The target is a glutaredoxin domain-containing protein from Rhabditida, possibly just one domain of it.

Target sequence: MNGGYMGVARQNGGYGYSYRSYIERQSRRYPVMIYTLVQCVPCNRAKHLLATTYPDVPSHYLELVGVEDWQRQLQADLHQMTGQVTFPYIFVCGDFIGGASNLFEMHKSGQLRQVLNNCMPRQ

Starting minibinder sequence: NVSEEQIEAFPKSAQAIIRAEREVGDISPYLKGVSPRVRSAFERALESFLRRGSEADKTALMDAFLDLNAQ

Co-folded model of the target and the binder:
């Protein structure tokens, strides 16, 4: 007999659906992909930086309200994939870079502009 | 021809949209504020799912549903 732990089966929002696969596809589709939460100050700071300093970059945002099970499942998969537990989750040119503070650091160092220039079409 | 069990595998808010299309034929109330491109993609994925119900159609509809929350 199991003397210890009984695991809880994970449920995706759609039967057999993979949020990991969705996250991976979106990260390749957009130069910047951000998962945000409503009423999130760091999320708004990241959005503001991109809107004011990188208006030429096609940034894409998926904003969660946090009221439905599929949203919690999406965040659980983001956490599992990245090791990060807090919003925002920021992907640049296919790579997870962290949250708002990581984005600002890449911006201040000039690295963010260099990375985006390398993955965006020249025209 | 999809079954009730196939519909019930979706999130509740997606189920409401699927049932609105199948039973009423009008999903506009659920798509307010959605860009024409995202709306068209969702409508196409929904039509394919309701017509065929394959695993690929389920995946495509779920992708399109998530995109309703993106910008």
């Amino acid at each position: 007999m199991n003397g210890g732990y009984m695991g809880v089966a994970r449920q995706n929002g759609g039967y057999g659906y993979s949020y990991r696969s969705y996250i991976e596809r979106q990260s390749r589709r957009y130069p910047v992909m951000i998962y945000t939460l409503v009423q999130c100050v760091p999320c708004n700071r990241a959005k503001h930086l991109l809107a004011t300093t990188y208006p030429d970059v096609p940034s894409h945002y998926l904003e969660l309200v946090g009221v439905e099970d599929w949203q919690r499942q999406l965040q659980a998969d983001l956490h599992q994939m990245t090791g990060q537990v807090t919003f925002p989750y920021i992907f640049v040119c296919g790579d997870f870079i962290g949250g708002a503070s990581n984005l600002f650091e890449m911006h201040k160092s000039g690295q963010l502009r260099q990375v985006l220039n390398n993955c965006m079409p020249r025209q | 021809n999809v079954s009730e069990e196939q519909i019930e595998a979706f999130p509740k808010s997606a189920q409401a949209i699927i049932r609105a299309e199948r039973e009423v034929g009008d999903i506009s109330p659920y798509l307010k504020g959605v860009s024409p491109r995202v709306r068209s993609a969702f409508e196409r994925a929904l039509e394919s799912f309701l017509r065929r119900g394959s695993e690929a159609d389920k995946t495509a509809l779920m992708d399109a549903f998530l995109d309703l929350n993106a910008q």

None of these binders has been made or tested, so every structure and outcome here is a computed prediction.

## Variant 1: P11L

What happens when P11, in a binder loop, becomes leucine? The modelled interaction gets much weaker. Leucine still rests against target W70, as proline did, but the binder shifts. Its D63 gains packing on target Y22, while S13 loses its hydrogen bond to target E68 and M62 leaves target Y19. Proline's rigid ring may help hold the loop in a shape that fits.

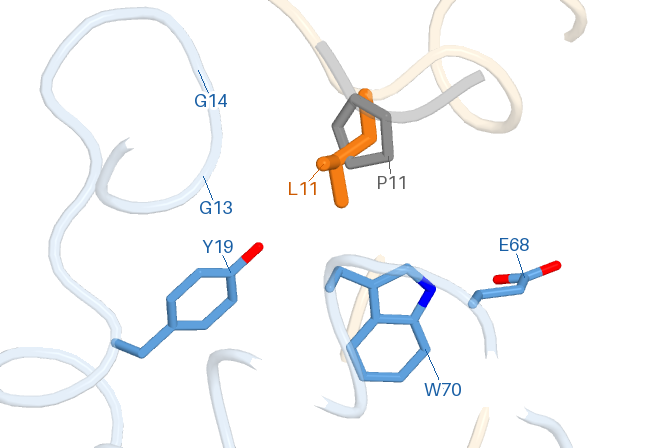
P11L near target Y19, E68 and W70, with the old side chain gray, the new one orange and target residues blue. These views use one predicted model apiece and draw its polar contacts as dashes; some don't hold up in repeat predictions, and the text doesn't count them.

## Variant 2: A9G and F65K

How does the starting design respond to A9G in helix 1 together with F65K in helix 4? Its modelled interaction weakens. Binder A9 packed against target Y15 and F65 against target W70, whereas their replacements only graze those rings. Both edits remove nonpolar surface, and either could be responsible.

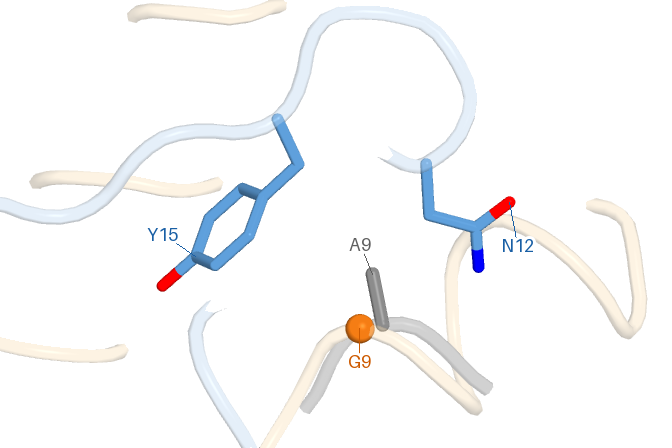
A9G beside target N12 and Y15.

## Variant 3: L66N

What does asparagine do in place of L66, in the binder's fourth helix? It makes the modelled interaction much weaker, and no reliable bound arrangement emerges. Leucine sat among target Y17, Y19, Y22 and W70. This aromatic cluster probably needs a hydrophobic partner, since an amide buried there would give up water with little in return.

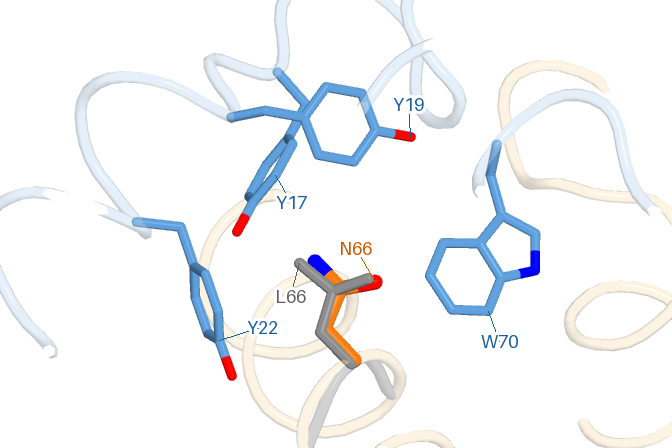
L66N among target Y17, Y19, Y22 and W70, with the variant laid onto the earlier design's pose.

## Variant 4: S13H and D67L

How do S13H in helix 2 and D67L in helix 4 fare together? The modelled interaction is far weaker, leaving the binder's placement uncertain. Binder S13 made a hydrogen bond to target E68, and D67 made one to target Y22. Histidine is bulkier than serine, and leucine's side chain cannot form hydrogen bonds, so either edit could disturb the fit.

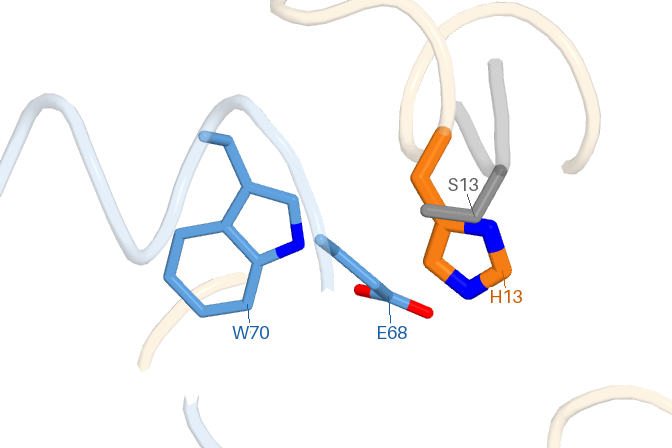
S13H near target E68 and W70.

## Variant 5: S13W

What if binder S13 alone is changed, this time to tryptophan? The result is a weaker modelled interaction. The hydrogen bond to target E68 gives way to packing against target W70, and the binder moves. Binder P11 trades target W70 for Y17, and A9 leaves target Y15. New contacts from binder T59 and D63 apparently do not compensate, which suggests that a small polar residue suits position 13.

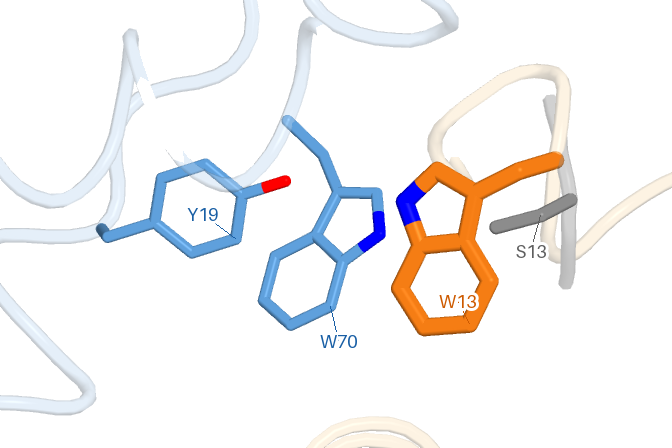
S13W near target Y19 and W70, with the old binder laid onto the new pose.

## Variant 6: F10W

What follows from enlarging F10, in the binder's first loop, to tryptophan? The modelled interaction gets weaker. Phenylalanine had no consistent contact with the target, and tryptophan only brushes target Y17. Meanwhile binder A9 moves from target Y15 to G16, D63 gains target Y22, and M62 loses target Y19. The larger ring may unsettle its neighbours while adding little itself.

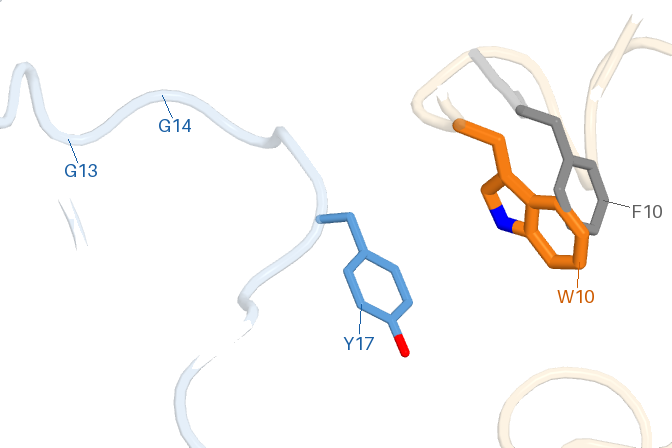
F10W near target G13, G14 and Y17.

## Variant 7: A9P and A16E

What is the effect of A9P in helix 1 with A16E in helix 2? The modelled interaction is about unchanged. Where alanine packed against target Y15, P9 lies against target G14 and forms a backbone hydrogen bond with it, and binder E55 takes up contact with Y15. Binder position 16 has no lasting target contact before or after. This looks like an even exchange, and the starting design remains the best design so far.

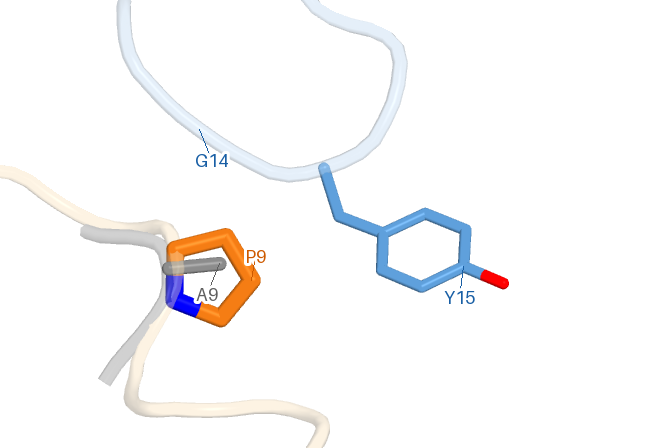
A9P beside target G14 and Y15.

## Variant 8: D67N

What happens when binder D67, in helix 4, exchanges its carboxylate for an amide? The modelled interaction gets stronger. Asparagine keeps the hydrogen bond to target Y22, and a neutral group may be cheaper to shield from water here.

The contacts do not settle the reason. Binder A9 loses target Y15, and binder R37 is no longer close to the like charge of target R29, but both changes also occurred in variants with weaker modelled interactions. D67N is carried forward in the best design so far.

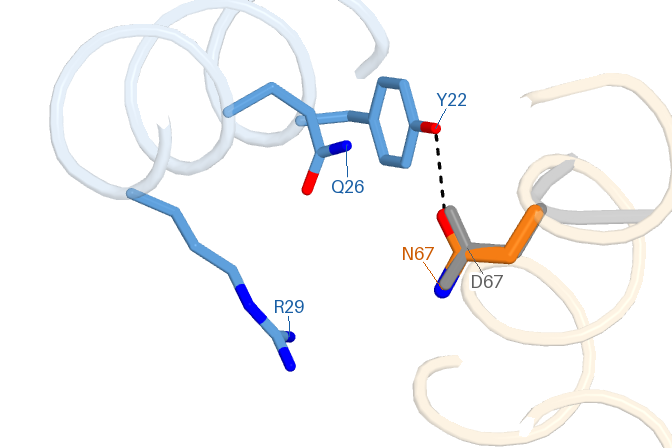
D67N near target Y22, Q26 and R29.

## Variant 9: N69R

With N67 in place, how does arginine fare at binder N69, at the end of helix 4? It weakens the modelled interaction. Both side chains pack against target L62 and W70, but the backbone hydrogen bond with target E63 disappears. Although an opposite charge might seem attractive near that glutamate, no salt bridge forms. The long side chain may simply fit this spot less well.

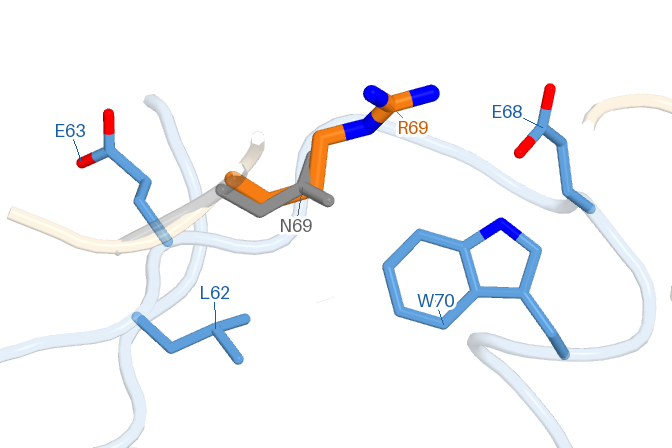
N69R near target L62, E63, E68 and W70.

## Variant 10: D63T and N69I

What comes of pairing D63T and N69I, both in helix 4? The modelled interaction becomes much weaker. Binder T63 keeps the hydrogen bond to target Y17 and packs against it, but cannot make aspartate's salt bridge with target R25. Binder I69 retains target L62 and W70 but loses the backbone bond to target E63.

The binder also shifts, parting its S13, F65 and A70 from target E68, W70 and H60, respectively. The damage cannot be assigned to one edit.

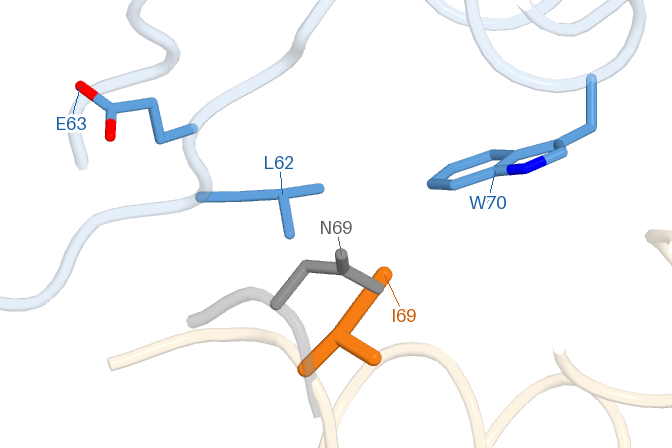
N69I near target L62, E63 and W70.

## Variant 11: K58R and T59R

How do neighbouring arginines at positions 58 and 59 of helix 4 affect the design? They leave the modelled interaction much as it was. Binder K58 had no regular target contact, whereas R58 packs against target Y15 and hydrogen-bonds to its backbone. Binder E55 also reaches Y15. However, R59 only skims target Y17, where threonine packed. Gains and losses may cancel, and neither edit is kept.

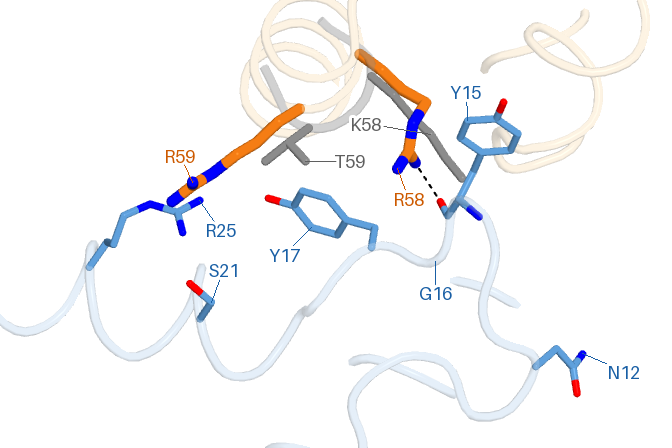
K58R and T59R near target Y15, G16, Y17 and R25.

## Variant 12: L66I and A70S

What results from L66I in helix 4 combined with A70S in the binder's tail? A stronger modelled interaction results. Isoleucine keeps leucine's contacts with target Y17, Y19, Y22 and W70, and also reaches target L62. Serine stays against target H60 but gives up alanine's contact with L62, while binder Q71 gains packing on target Y61.

Isoleucine branches closer to the backbone and may fill the hydrophobic site better, though the edits' contributions are not separated here. Both join N67 in the best design so far.

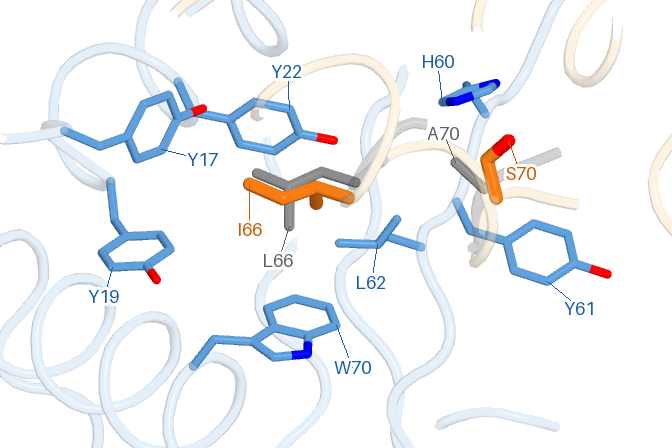
L66I and A70S near target Y17, Y19, Y22, H60, Y61, L62 and W70.

## Variant 13: E55F and I66D

Where do E55F and I66D, both in helix 4, take this design? They lead to a far weaker modelled interaction with no dependable pose. Binder E55 had only a glancing contact with target Y15, whereas I66 filled the aromatic cluster. Burying a charge there is the likelier problem, given the result of L66N, although E55F may contribute.

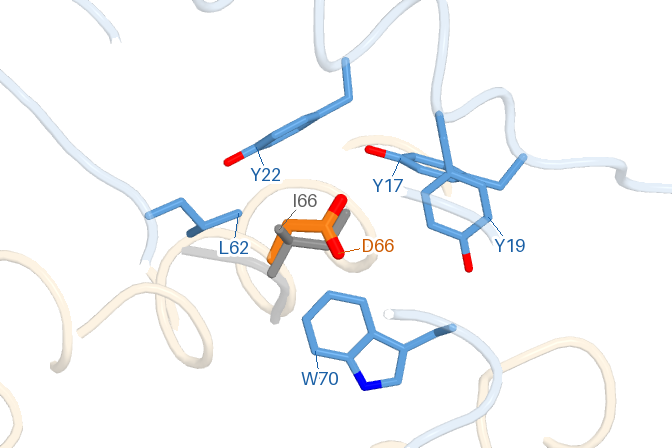
I66D among target Y17, Y19, Y22, L62 and W70, with the variant laid onto the earlier design's pose.

## Variant 14: N69K

What does lysine do at binder position 69? The modelled interaction weakens sharply. The backbone hydrogen bond with target E63 survives, as does packing on target W70, but contact with target L62 is lost. Arginine kept L62 and lost the bond, so no single contact explains both results. Asparagine's compact shape may be what allows both at once.

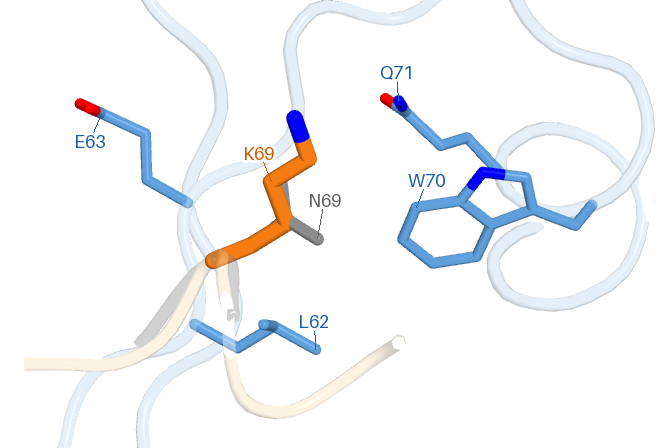
N69K near target L62, E63, W70 and Q71.

## Variant 15: I66L and N67D

What if I66L and N67D restore the binder's original helix 4 while S70 stays? The modelled interaction gets weaker. Leucine still meets the aromatic cluster but no longer reaches target L62. Aspartate keeps the hydrogen bond to target Y22, and binder S70 gains one to target H60. Serine alone therefore falls short of the full combination, though this variant cannot divide the loss between positions 66 and 67.

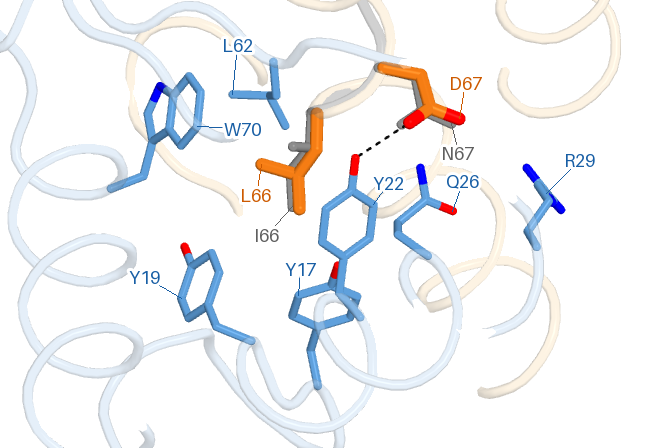
I66L and N67D near target Y17, Y19, Y22, Q26, R29, L62 and W70.

## Variant 16: T59W and N69L

How does helix 4 respond to T59W with N69L? The modelled interaction is much weaker, and the binder finds no convincing position. Binder T59 packed against target Y17, where tryptophan may be too bulky. Leucine resembles N69 in size but lacks its polar amide beside target L62, E63 and W70. Either edit could account for the loss.

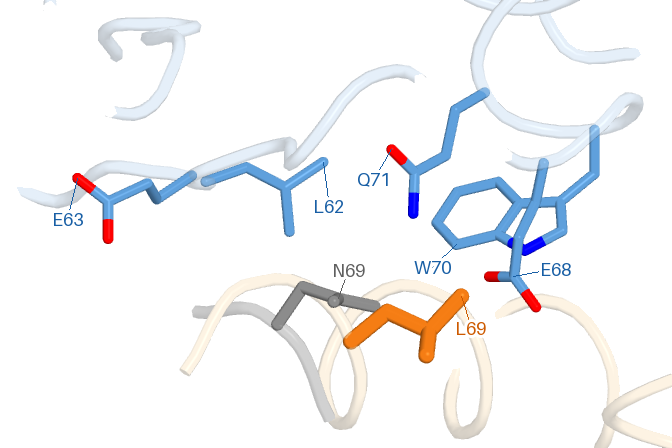
N69L near target L62, E63 and W70, with the variant laid onto the earlier design's pose.

## Variant 17: P11D and E55R

What happens with P11D in the first loop and E55R in helix 4? Together they greatly weaken the modelled interaction, and no trustworthy pose remains. Binder P11 rested on target W70, while E55 scarcely met target Y15. Aspartate removes the rigid ring and brings a charge to a nonpolar contact. That would agree with P11L in pointing to a need for proline, but E55R may share the blame.

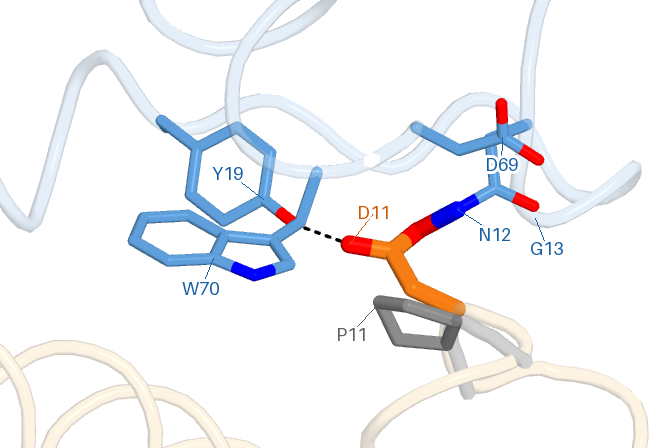
P11D near target Y19, D69 and W70.

## Variant 18: N67R

How does arginine compare with asparagine at binder position 67? It gives a much weaker modelled interaction. The longer side chain hydrogen-bonds to target Y30 instead of Y22, and binder S70 loses its packing on target H60. Positive charge near target R29 may also be unfavourable. The site seems to prefer a short polar residue that can meet Y22.

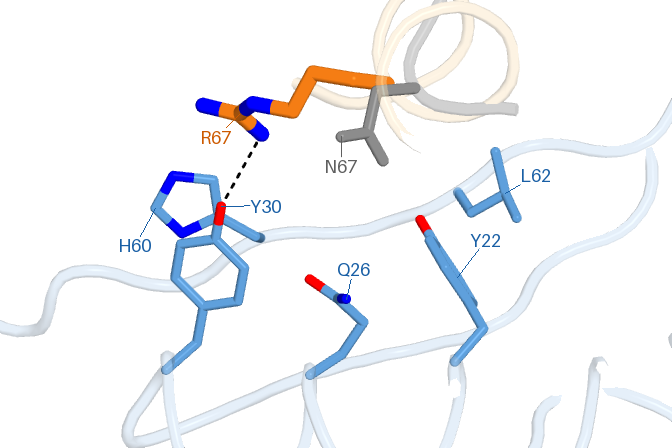
N67R near target Y22, Q26, Y30 and H60.

## Variant 19: D63N and S70D

What is the effect of D63N in helix 4 together with S70D in the tail? The modelled interaction gets far weaker, with the bound arrangement unresolved. Binder D63 packed against target Y17 and Y22, hydrogen-bonded to Y17 and formed a salt bridge with target R25. Neutral asparagine cannot keep that bridge, while D70 adds charge where serine lay against target H60. Losing the bridge is a plausible cause, as with D63T, but neither edit at position 63 was tried alone.

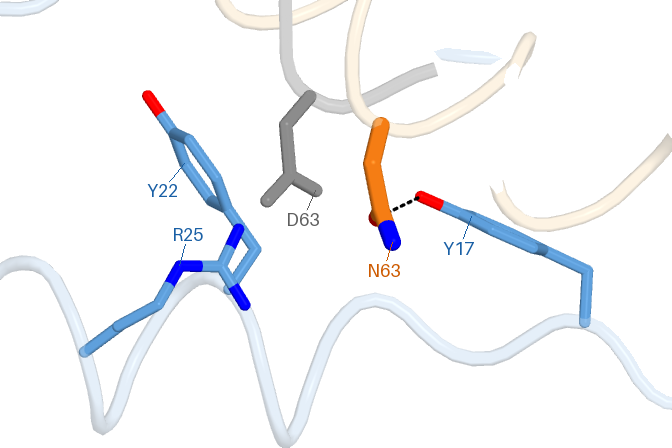
D63N near target Y17, Y22 and R25.

## What this target wants from a binder

The best design overall is variant 12, carrying L66I, D67N and A70S. Its modelled interaction is much stronger than the starting design's, and its interface is predicted with confidence.

Final sequence: NVSEEQIEAFPKSAQAIIRAEREVGDISPYLKGVSPRVRSAFERALESFLRRGSEADKTALMDAFINLNSQ

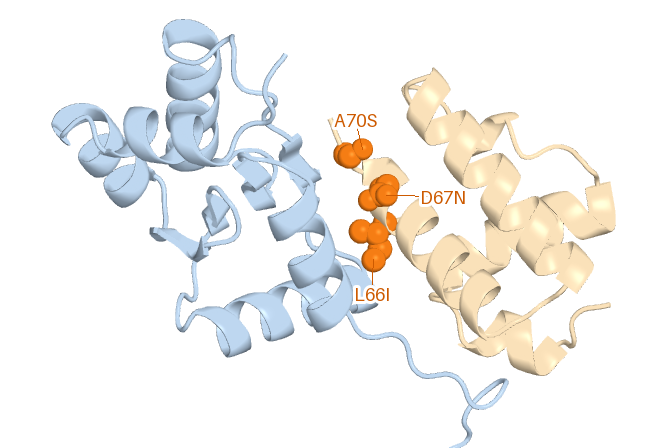
The final complex, with the target pale blue, the binder pale orange and side chains that differ from the start shown as orange spheres.

The predictions favor an interface carried by helix 4, with a hydrophobic residue at binder position 66 among target Y17, Y19, Y22, L62 and W70. The best design uses isoleucine there. Around it, binder T59 and M62 cover target Y17, M62 also meets Y19, and F65 rests on target W70.

Beside this core, they favor short polar side chains. Binder D63 pairs with target R25 and Y17, neutral N67 bonds to target Y22, and N69 lies against target L62 and W70 while its backbone bonds to target E63. In the tail, binder S70 sits against target H60, and Q71 pairs its backbone with target Y61. Earlier in the binder, the predictions favor proline at 11 against target W70 and serine at 13 for target E68.

They argue against polar or charged residues at binder position 66, long basic ones at 67 or 69, and tryptophan at 10 or 13. Removing the charge at 63 or the ring at 65 also looks risky, though that evidence comes only from paired edits. Extra contacts near target G14 and Y15 bring no predicted net gain in the variants tried.